Client: One aspartate stands out at this binding site. It sits in a loop of the target, between an alanine and a threonine, and carries a negative charge that a binder can answer. The target is a glutaredoxin domain-containing protein from bacteria, and the binder is a nanobody.

Target sequence: MAGDKPIVYTLPDCPTCLKLKLAWRRRGQPFEERMVSQRQDWLNEALALADTVPIIVWPDGRVEVGFEGEEG

Starting nanobody: QVKLEESGGGSVQAGGSLRLSCAASGHTLSNSNVGWFRQVPGKEREGVARIRVRDGTTWYADSVRDRFTISQDNAKNTVYLQMNSLKLEDTAIYYCTLFLGSRLRDWSDAVVWGQGTQVTVSS

A model of the two together, with the target as the first chain:
């Protein structure tokens, strides 16, 4: 139950991150947003995973970068 | 935990050259976007040069194109800014920055900043 939804690393001025959040909220996909400008540990996690946002970490550990073929 | 340390700043006469270095600790730059901003006190900061380290793609501001070169040394976990043919207007504090973004012209994705190194160009 807890921890069974994807984690999404974002920045506030990220158009693709906004597109992801709007799309997932409309279809009811639960997710945990980690806006990396708010916490150093979230920033460190994101930097270890990729060079751009959004970064999706699925509960099974799969990592996806971008959303619908876009990034940033 | 991620830190950027700039070095190589100083005073130089117009027409001279300097090489700035940005060494990273707590993060391996090989999967990163790194760049340089500069700021004259009391003015807005200006993007100078940026590199996407994974493939070496670069971008330069028009004011420095053909005079400045950004490059990388992954073995030293370091990015360089070679500044040639320096002008009085290049006088500024230069900041190394780390980005979380793939668009080389979008500076809103800067996430880590160094402390800055002063470059002073005199006639």

Counting sequentially along each chain, that aspartate is the target's D51. How does the starting design meet it?

Consultant: Three binder residues share it. R54 in CDR2 forms a salt bridge with D51, N33 in CDR1 hydrogen-bonds to its backbone, and G101 in CDR3 pairs with it backbone to backbone. Around that point, the binder's H27, L98 and L100 pack on the target's L47, with L100 also covering D51, T52 and V53. S102 and R103 reach the target's E71, S108 rests on D13, and V111 packs on L11 and L43. Everything said here about structure or binding comes from computation, not from measurement.

Client: Take R103→Y plus V111→P, both in CDR3. How does that variant compare with the start?

Consultant: It scores far below the start, which remains the incumbent. The R103 side chain hydrogen-bonds to the backbone of the target's E71, and V111 packs on L11 and L43. With both mutations the model settles on no trustworthy pose, so neither new contact can be read. One likely factor is proline, which restricts the backbone of the loop, but the two mutations are not separated.

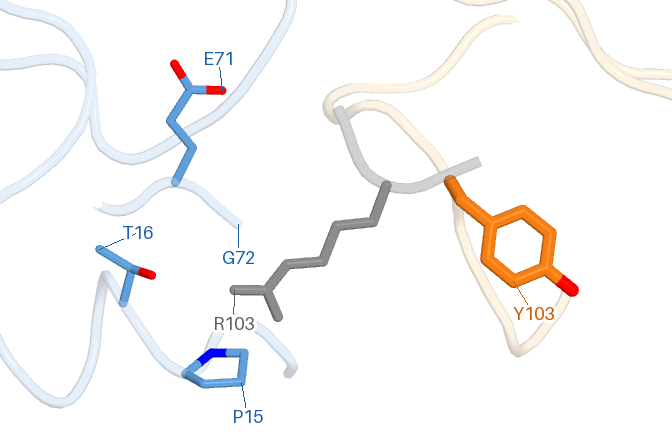
Close-up of R103→Y laid onto the starting design's pose, with the old side chain gray, the new one orange and the target's P15, T16, E71 and G72 blue. Dashes in these pictures mark polar contacts in a single prediction; some don't hold up in repeat predictions, and the text doesn't count them.

Client: Now T57→S in CDR2 plus D109→S in CDR3, on the same start.

Consultant: This variant is computed to be far more favorable and becomes the new incumbent. Position 57 has no lasting contact with the target before or after, and position 109 only grazes the target's L11 both times. Elsewhere, the binder's R52 gains a salt bridge with E71. These contacts hardly account for so large a gain. Perhaps losing the negative charge of D109 eases repulsion from a target surface rich in acids.

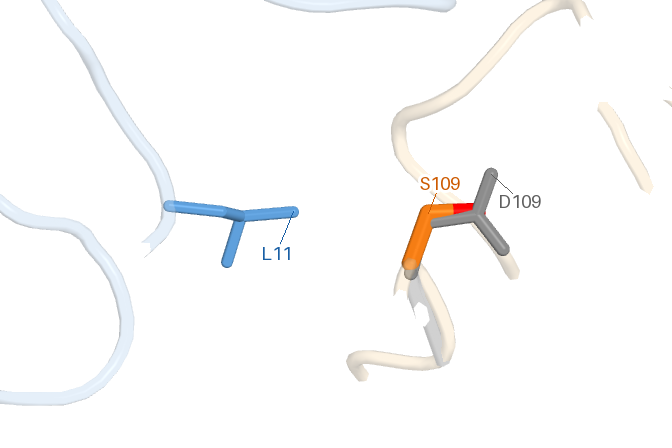
Close-up of D109→S beside the target's L11.

Client: On that incumbent, what about R52→L in CDR2 with G101→S and S108→K in CDR3?

Consultant: It is inferior by the score, so the incumbent stays. R52 holds salt bridges with the target's D51 and E71, and L52 has no stable contact at all. G101 gives up its backbone pairing with D51 for a light touch on D51, T52 and G72. At 108, a side-chain hydrogen bond to D13's backbone becomes simple packing. R54 picks up a salt bridge with E71, which evidently does not compensate. Uncharged leucine cannot replace arginine's attraction to acids, a probable part of the loss.

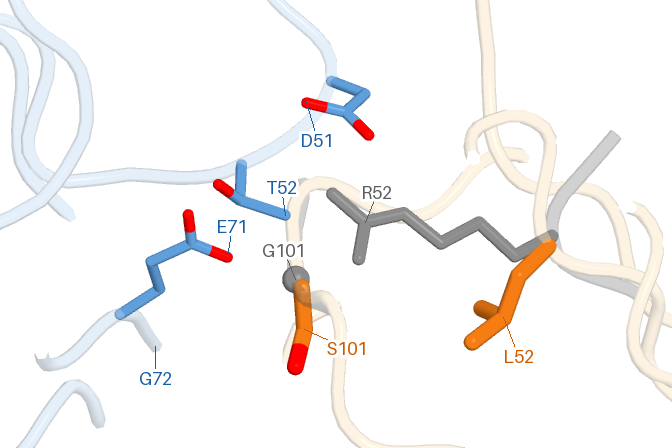
Close-up of G101→S and R52→L with the target's D51, T52, E71 and G72.

Client: And H27→M in CDR1 together with R103→Y and S108→A in CDR3?

Consultant: That variant is predicted to destabilize the complex relative to the incumbent, which is kept. M27 still packs on the target's L47, as H27 does. The visible losses are in CDR3: R103 hydrogen-bonds to the backbone of E71 and G72, whereas Y103 finds no steady partner, and A108 merely brushes D13 where S108 makes a hydrogen bond to its backbone. Alanine's side chain has no hydrogen-bonding group, which fits that last change, though the share of each mutation is unknown.

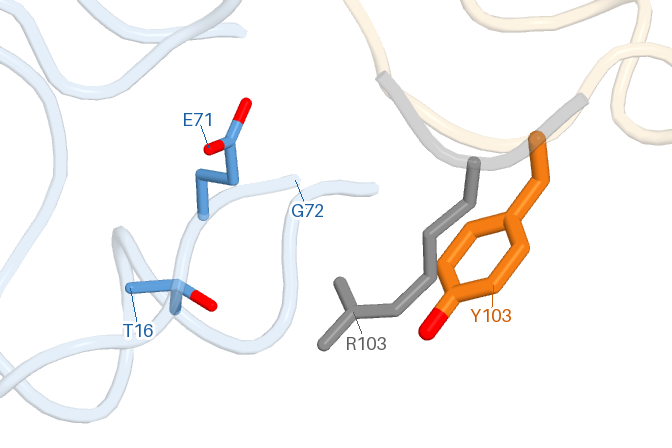
Close-up of R103→Y with the target's T16, E71 and G72.

Client: Next, V53→T in CDR2 with G101→K and V112→S in CDR3.

Consultant: Superior by the score, and this variant is the new incumbent. The binder's position 53 touches nothing steadily in either form, and V112 trades a faint contact with the target's L43 and L47 for none. The clear change is at 101: the backbone pairing with D51 disappears, while K101 packs on L11 and its side chain hydrogen-bonds to D13's backbone. R52 loses its salt bridges, but R54 now packs on D51, L100 pairs with the target's V53 through the backbone, and S109 packs on L11. Lysine's positive charge plausibly suits this acidic edge, though three mutations arrived together.

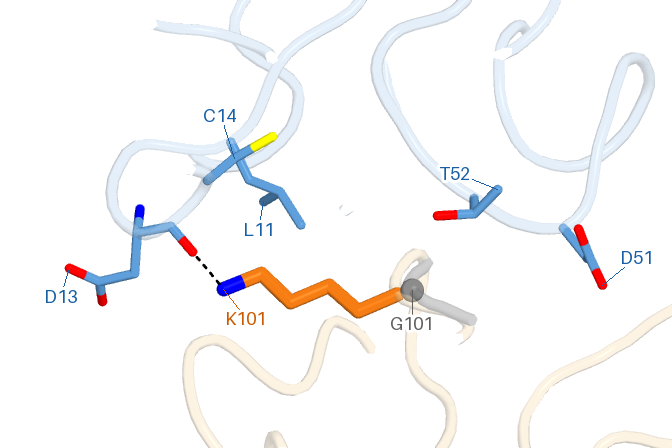
Close-up of G101→K with the target's L11, D13, C14, D51 and T52.

Client: Keeping those, what does S32→P in CDR1 plus R103→Y do?

Consultant: It is computed to be far less favorable than the incumbent, which stands. S32 only skims the target's D51, while R103 makes its side-chain hydrogen bond to E71's backbone. The model no longer places the variant with any confidence. Tyrosine lacks arginine's positive charge, a reasonable suspect beside E71, but the stiffer proline in CDR1 could be to blame instead.

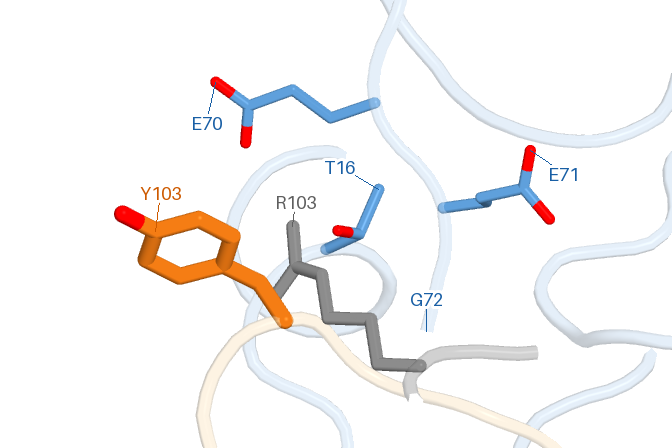
Close-up of R103→Y laid onto the incumbent's pose, with the target's T16, E70, E71 and G72.

Client: N31→Q in CDR1, with L100→Y and S108→E in CDR3?

Consultant: Far below the incumbent by the score, so nothing carries forward. N31 has just a slight contact with D51. L100 does much more, packing on the target's L47, D51 and V53 and pairing with V53's backbone, and S108 packs on D13. No reliable pose emerges for the variant. E108 would bring a negative charge towards the negative D13, so repulsion is a likely contributor.

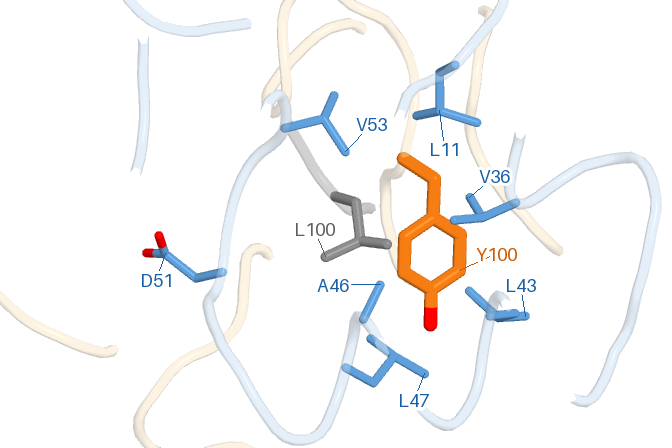
Close-up of L100→Y laid onto the incumbent's pose, with the target's L11, V36, L43, A46, L47, D51 and V53.

Client: What of R54→Y in CDR2 plus S102→K in CDR3?

Consultant: This pair is predicted to destabilize the complex strongly, and the incumbent is unchanged. R54 packs on D51 and forms salt bridges with D51 and E71. S102 packs on T52, bonds to it through its own backbone, and hydrogen-bonds to E71 with its side chain. None of this can be traced in the variant, whose predicted placement is unreliable. Replacing R54 removes a positive charge facing two acids, which may explain part of the drop.

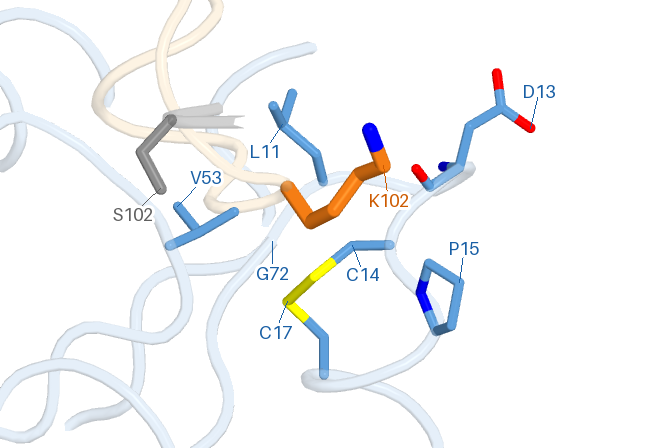
Close-up of S102→K laid onto the incumbent's pose, with the target's L11, D13, C14, P15, C17, V53 and G72.

Client: Then two neighbors in CDR3, L100→T and S102→P.

Consultant: Much inferior by the score, so the incumbent holds. L100 supplies greasy packing on the target's L47, D51 and V53 as well as a backbone bond to V53, while S102 ties the loop to T52 and E71. The model offers no dependable view of what replaces them. Threonine is smaller and more polar than leucine, probably a poor match for L47 and V53, but S102→P may matter as much.

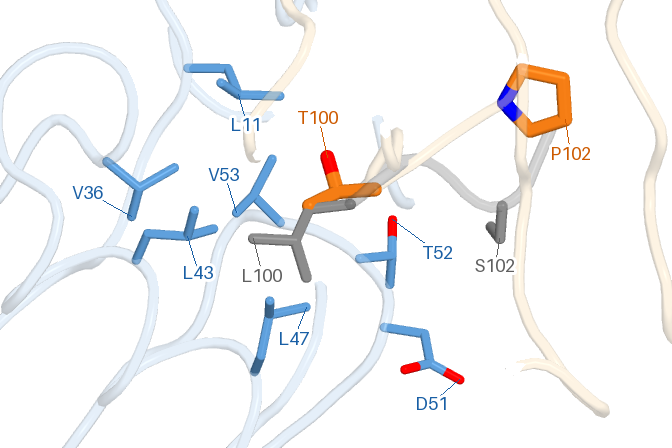
Close-up of L100→T and S102→P with the target's L11, V36, L43, L47, D51, T52 and V53.

Client: T53→V in CDR2, with K101→G and R105→E in CDR3? Two of those restore starting residues.

Consultant: The variant scores below the incumbent, which keeps both T53 and K101. Neither 53 nor 105 has a steady target contact in either form. G101 regains backbone pairing with D51 but loses K101's packing on L11 and its hydrogen bond to D13's backbone. R52 recovers salt bridges with D51 and E71, yet L98 no longer packs on L47. Losing lysine's charge near D13 is a plausible cost, though R105→E also makes the binder more negative.

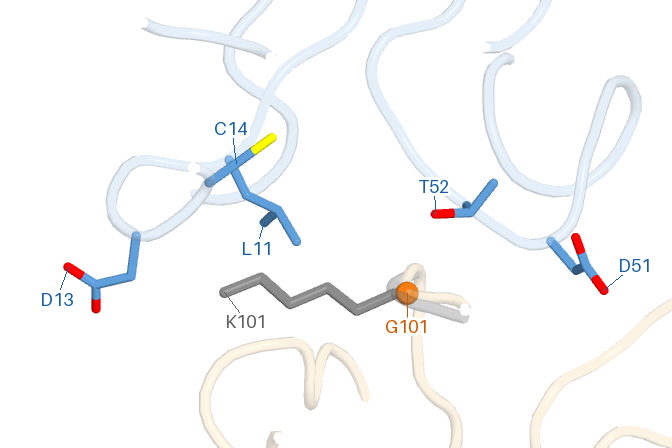
Close-up of K101→G with the target's L11, D13, C14, D51 and T52.

Client: N31→Q, R54→F and L98→F, one in each CDR?

Consultant: Computed to be heavily unfavorable, leaving the incumbent in place. N31 contributes little, but R54 both packs on and salt-bridges D51, with a second salt bridge to E71, and L98 packs on L47. The variant's pose is too uncertain to show what F54 or F98 does. Phenylalanine cannot form R54's salt bridges, which likely hurts; whether the larger ring at 98 also does is unresolved.

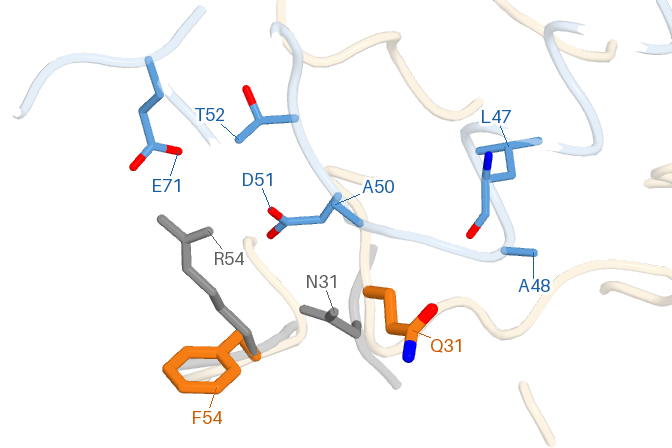
Close-up of R54→F and N31→Q laid onto the incumbent's pose, with the target's L47, A48, A50, D51, T52 and E71.

Client: How about N31→H with L100→P and S108→D?

Consultant: The score falls far short of the incumbent's, so that design remains. The original residues are the light toucher of D51 at 31, the hydrophobic anchor at 100 and the D13 contact at 108. With all three replaced, no credible arrangement is found. D108 would set one negative charge near another at D13, a probable penalty, although L100→P could be equally damaging.

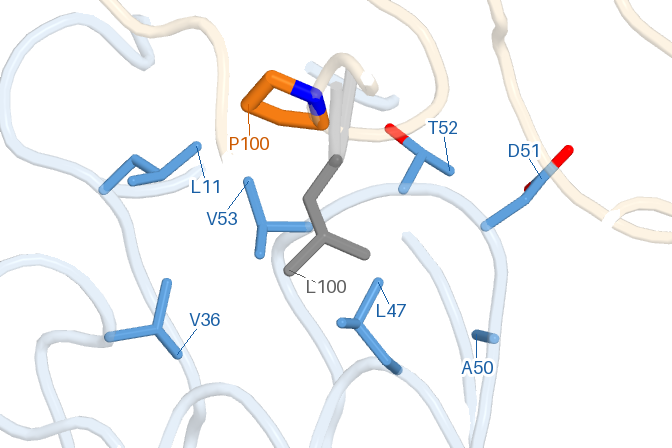
Close-up of L100→P laid onto the incumbent's pose, with the target's L11, V36, L47, A50, D51, T52 and V53.

Client: And the adjacent pair L100→A plus K101→L?

Consultant: Strongly destabilizing, according to the prediction, and the incumbent stays. L100 covers L47, D51 and V53, and K101 packs on L11 while bonding to D13's backbone. The variant has no pose worth interpreting. Alanine offers much less hydrophobic surface than leucine, and that probably weakens the packing, but the loss of K101 is mixed in.

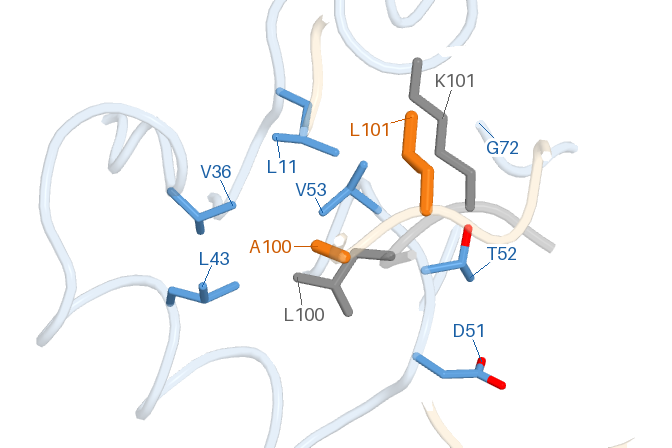
Close-up of L100→A and K101→L with the target's L11, V36, L43, D51, T52, V53 and G72.

Client: R52→F and R54→Y in CDR2, with F99→Y in CDR3?

Consultant: By the score this is vastly inferior, and the incumbent is retained. R52 and F99 each make only marginal contact with D51, whereas R54 holds D51 and E71. Confidence in the variant's pose collapses. Two positive charges vanish next to an acidic patch, a likely reason, with R54 the better-connected of the two.

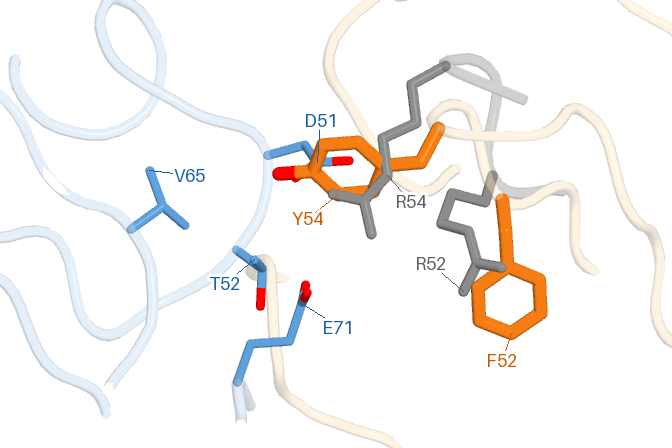
Close-up of R54→Y and R52→F laid onto the incumbent's pose, with the target's D51, T52, V65 and E71.

Client: N33→K in CDR1, plus S102→F and R103→G in CDR3?

Consultant: The incumbent survives again, as this variant is computed to be far worse. N33 hydrogen-bonds to both the backbone and side chain of D51, S102 engages T52 and E71, and R103 bonds to E71's backbone. No firm pose replaces that network. Glycine has no side chain to make R103's bond, and phenylalanine cannot make S102's side-chain bond, so lost polar contacts are a sensible inference.

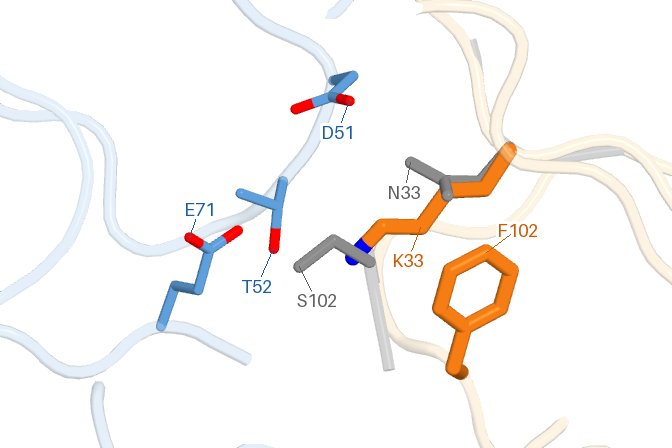
Close-up of S102→F and N33→K laid onto the incumbent's pose, with the target's D51, T52 and E71.

Client: What about H27→I in CDR1 with L98→T and S109→Y in CDR3?

Consultant: Unfavorable relative to the incumbent, though without the collapse in confidence. The binder shifts on the target. I27 and T98 barely reach L47, where H27 and L98 pack. Y109 packs on L11, S37 and L43, but S109's hydrogen bond to D13 is gone. R52 regains salt bridges with D51 and E71, while R54 stops packing on D51. Threonine's smaller, more polar side chain probably serves L47 less well than leucine.

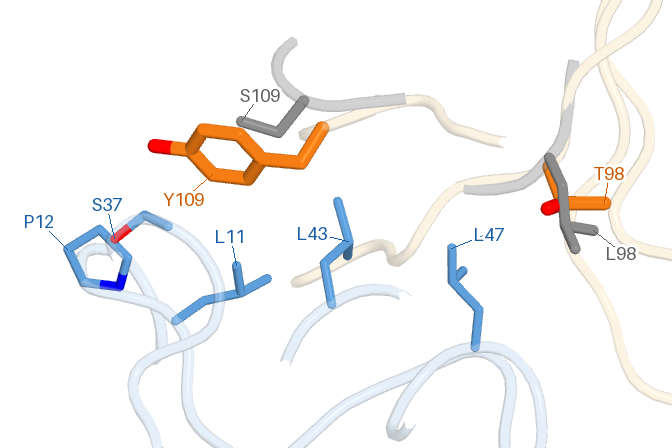
Close-up of S109→Y and L98→T, with the old binder laid onto the new pose and the target's L11, P12, S37, L43 and L47.

Client: Which design finishes ahead, and what does this target want from a binder?

Consultant: The best is the start carrying T57→S, D109→S, V53→T, G101→K and V112→S, predicted to be far better than the start itself.

Final nanobody: QVKLEESGGGSVQAGGSLRLSCAASGHTLSNSNVGWFRQVPGKEREGVARIRTRDGSTWYADSVRDRFTISQDNAKNTVYLQMNSLKLEDTAIYYCTLFLKSRLRDWSSAVSWGQGTQVTVSS

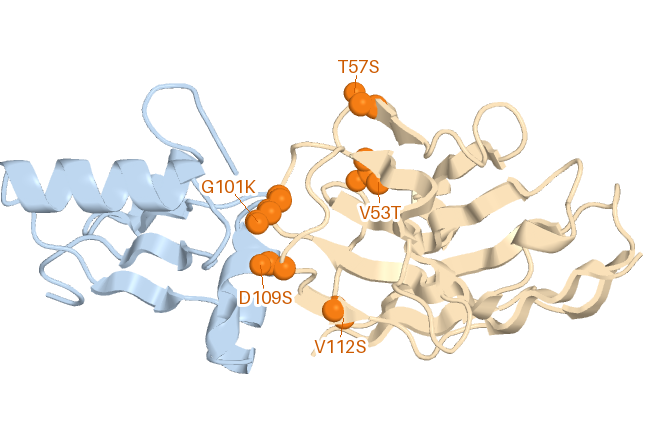
The whole final complex, with the target pale blue, the binder pale orange and the side chains that differ from the start shown as orange spheres.

The predictions favor positive and polar side chains around the target's acids. R54 answers D51 and E71, and every aromatic replacement there accompanies a large loss. N33 suits D51, and R103 suits E71; tyrosine or glycine at 103 never appears in an improved variant. Small S102 fits between T52 and E71, where lysine, proline and phenylalanine all coincide with failure.

Leucines at 98 and 100 should stay to cover L47, with L100 also serving V53. Near D13, the predictions favor K101 and small serines at 108 and 109. Avoid acids at 108, and don't assume any positive charge will do: S108→K also sits in a losing variant. Prolines in these loops look risky too. Most mutations were tested in company, so these are leanings about positions, not proof about single residues.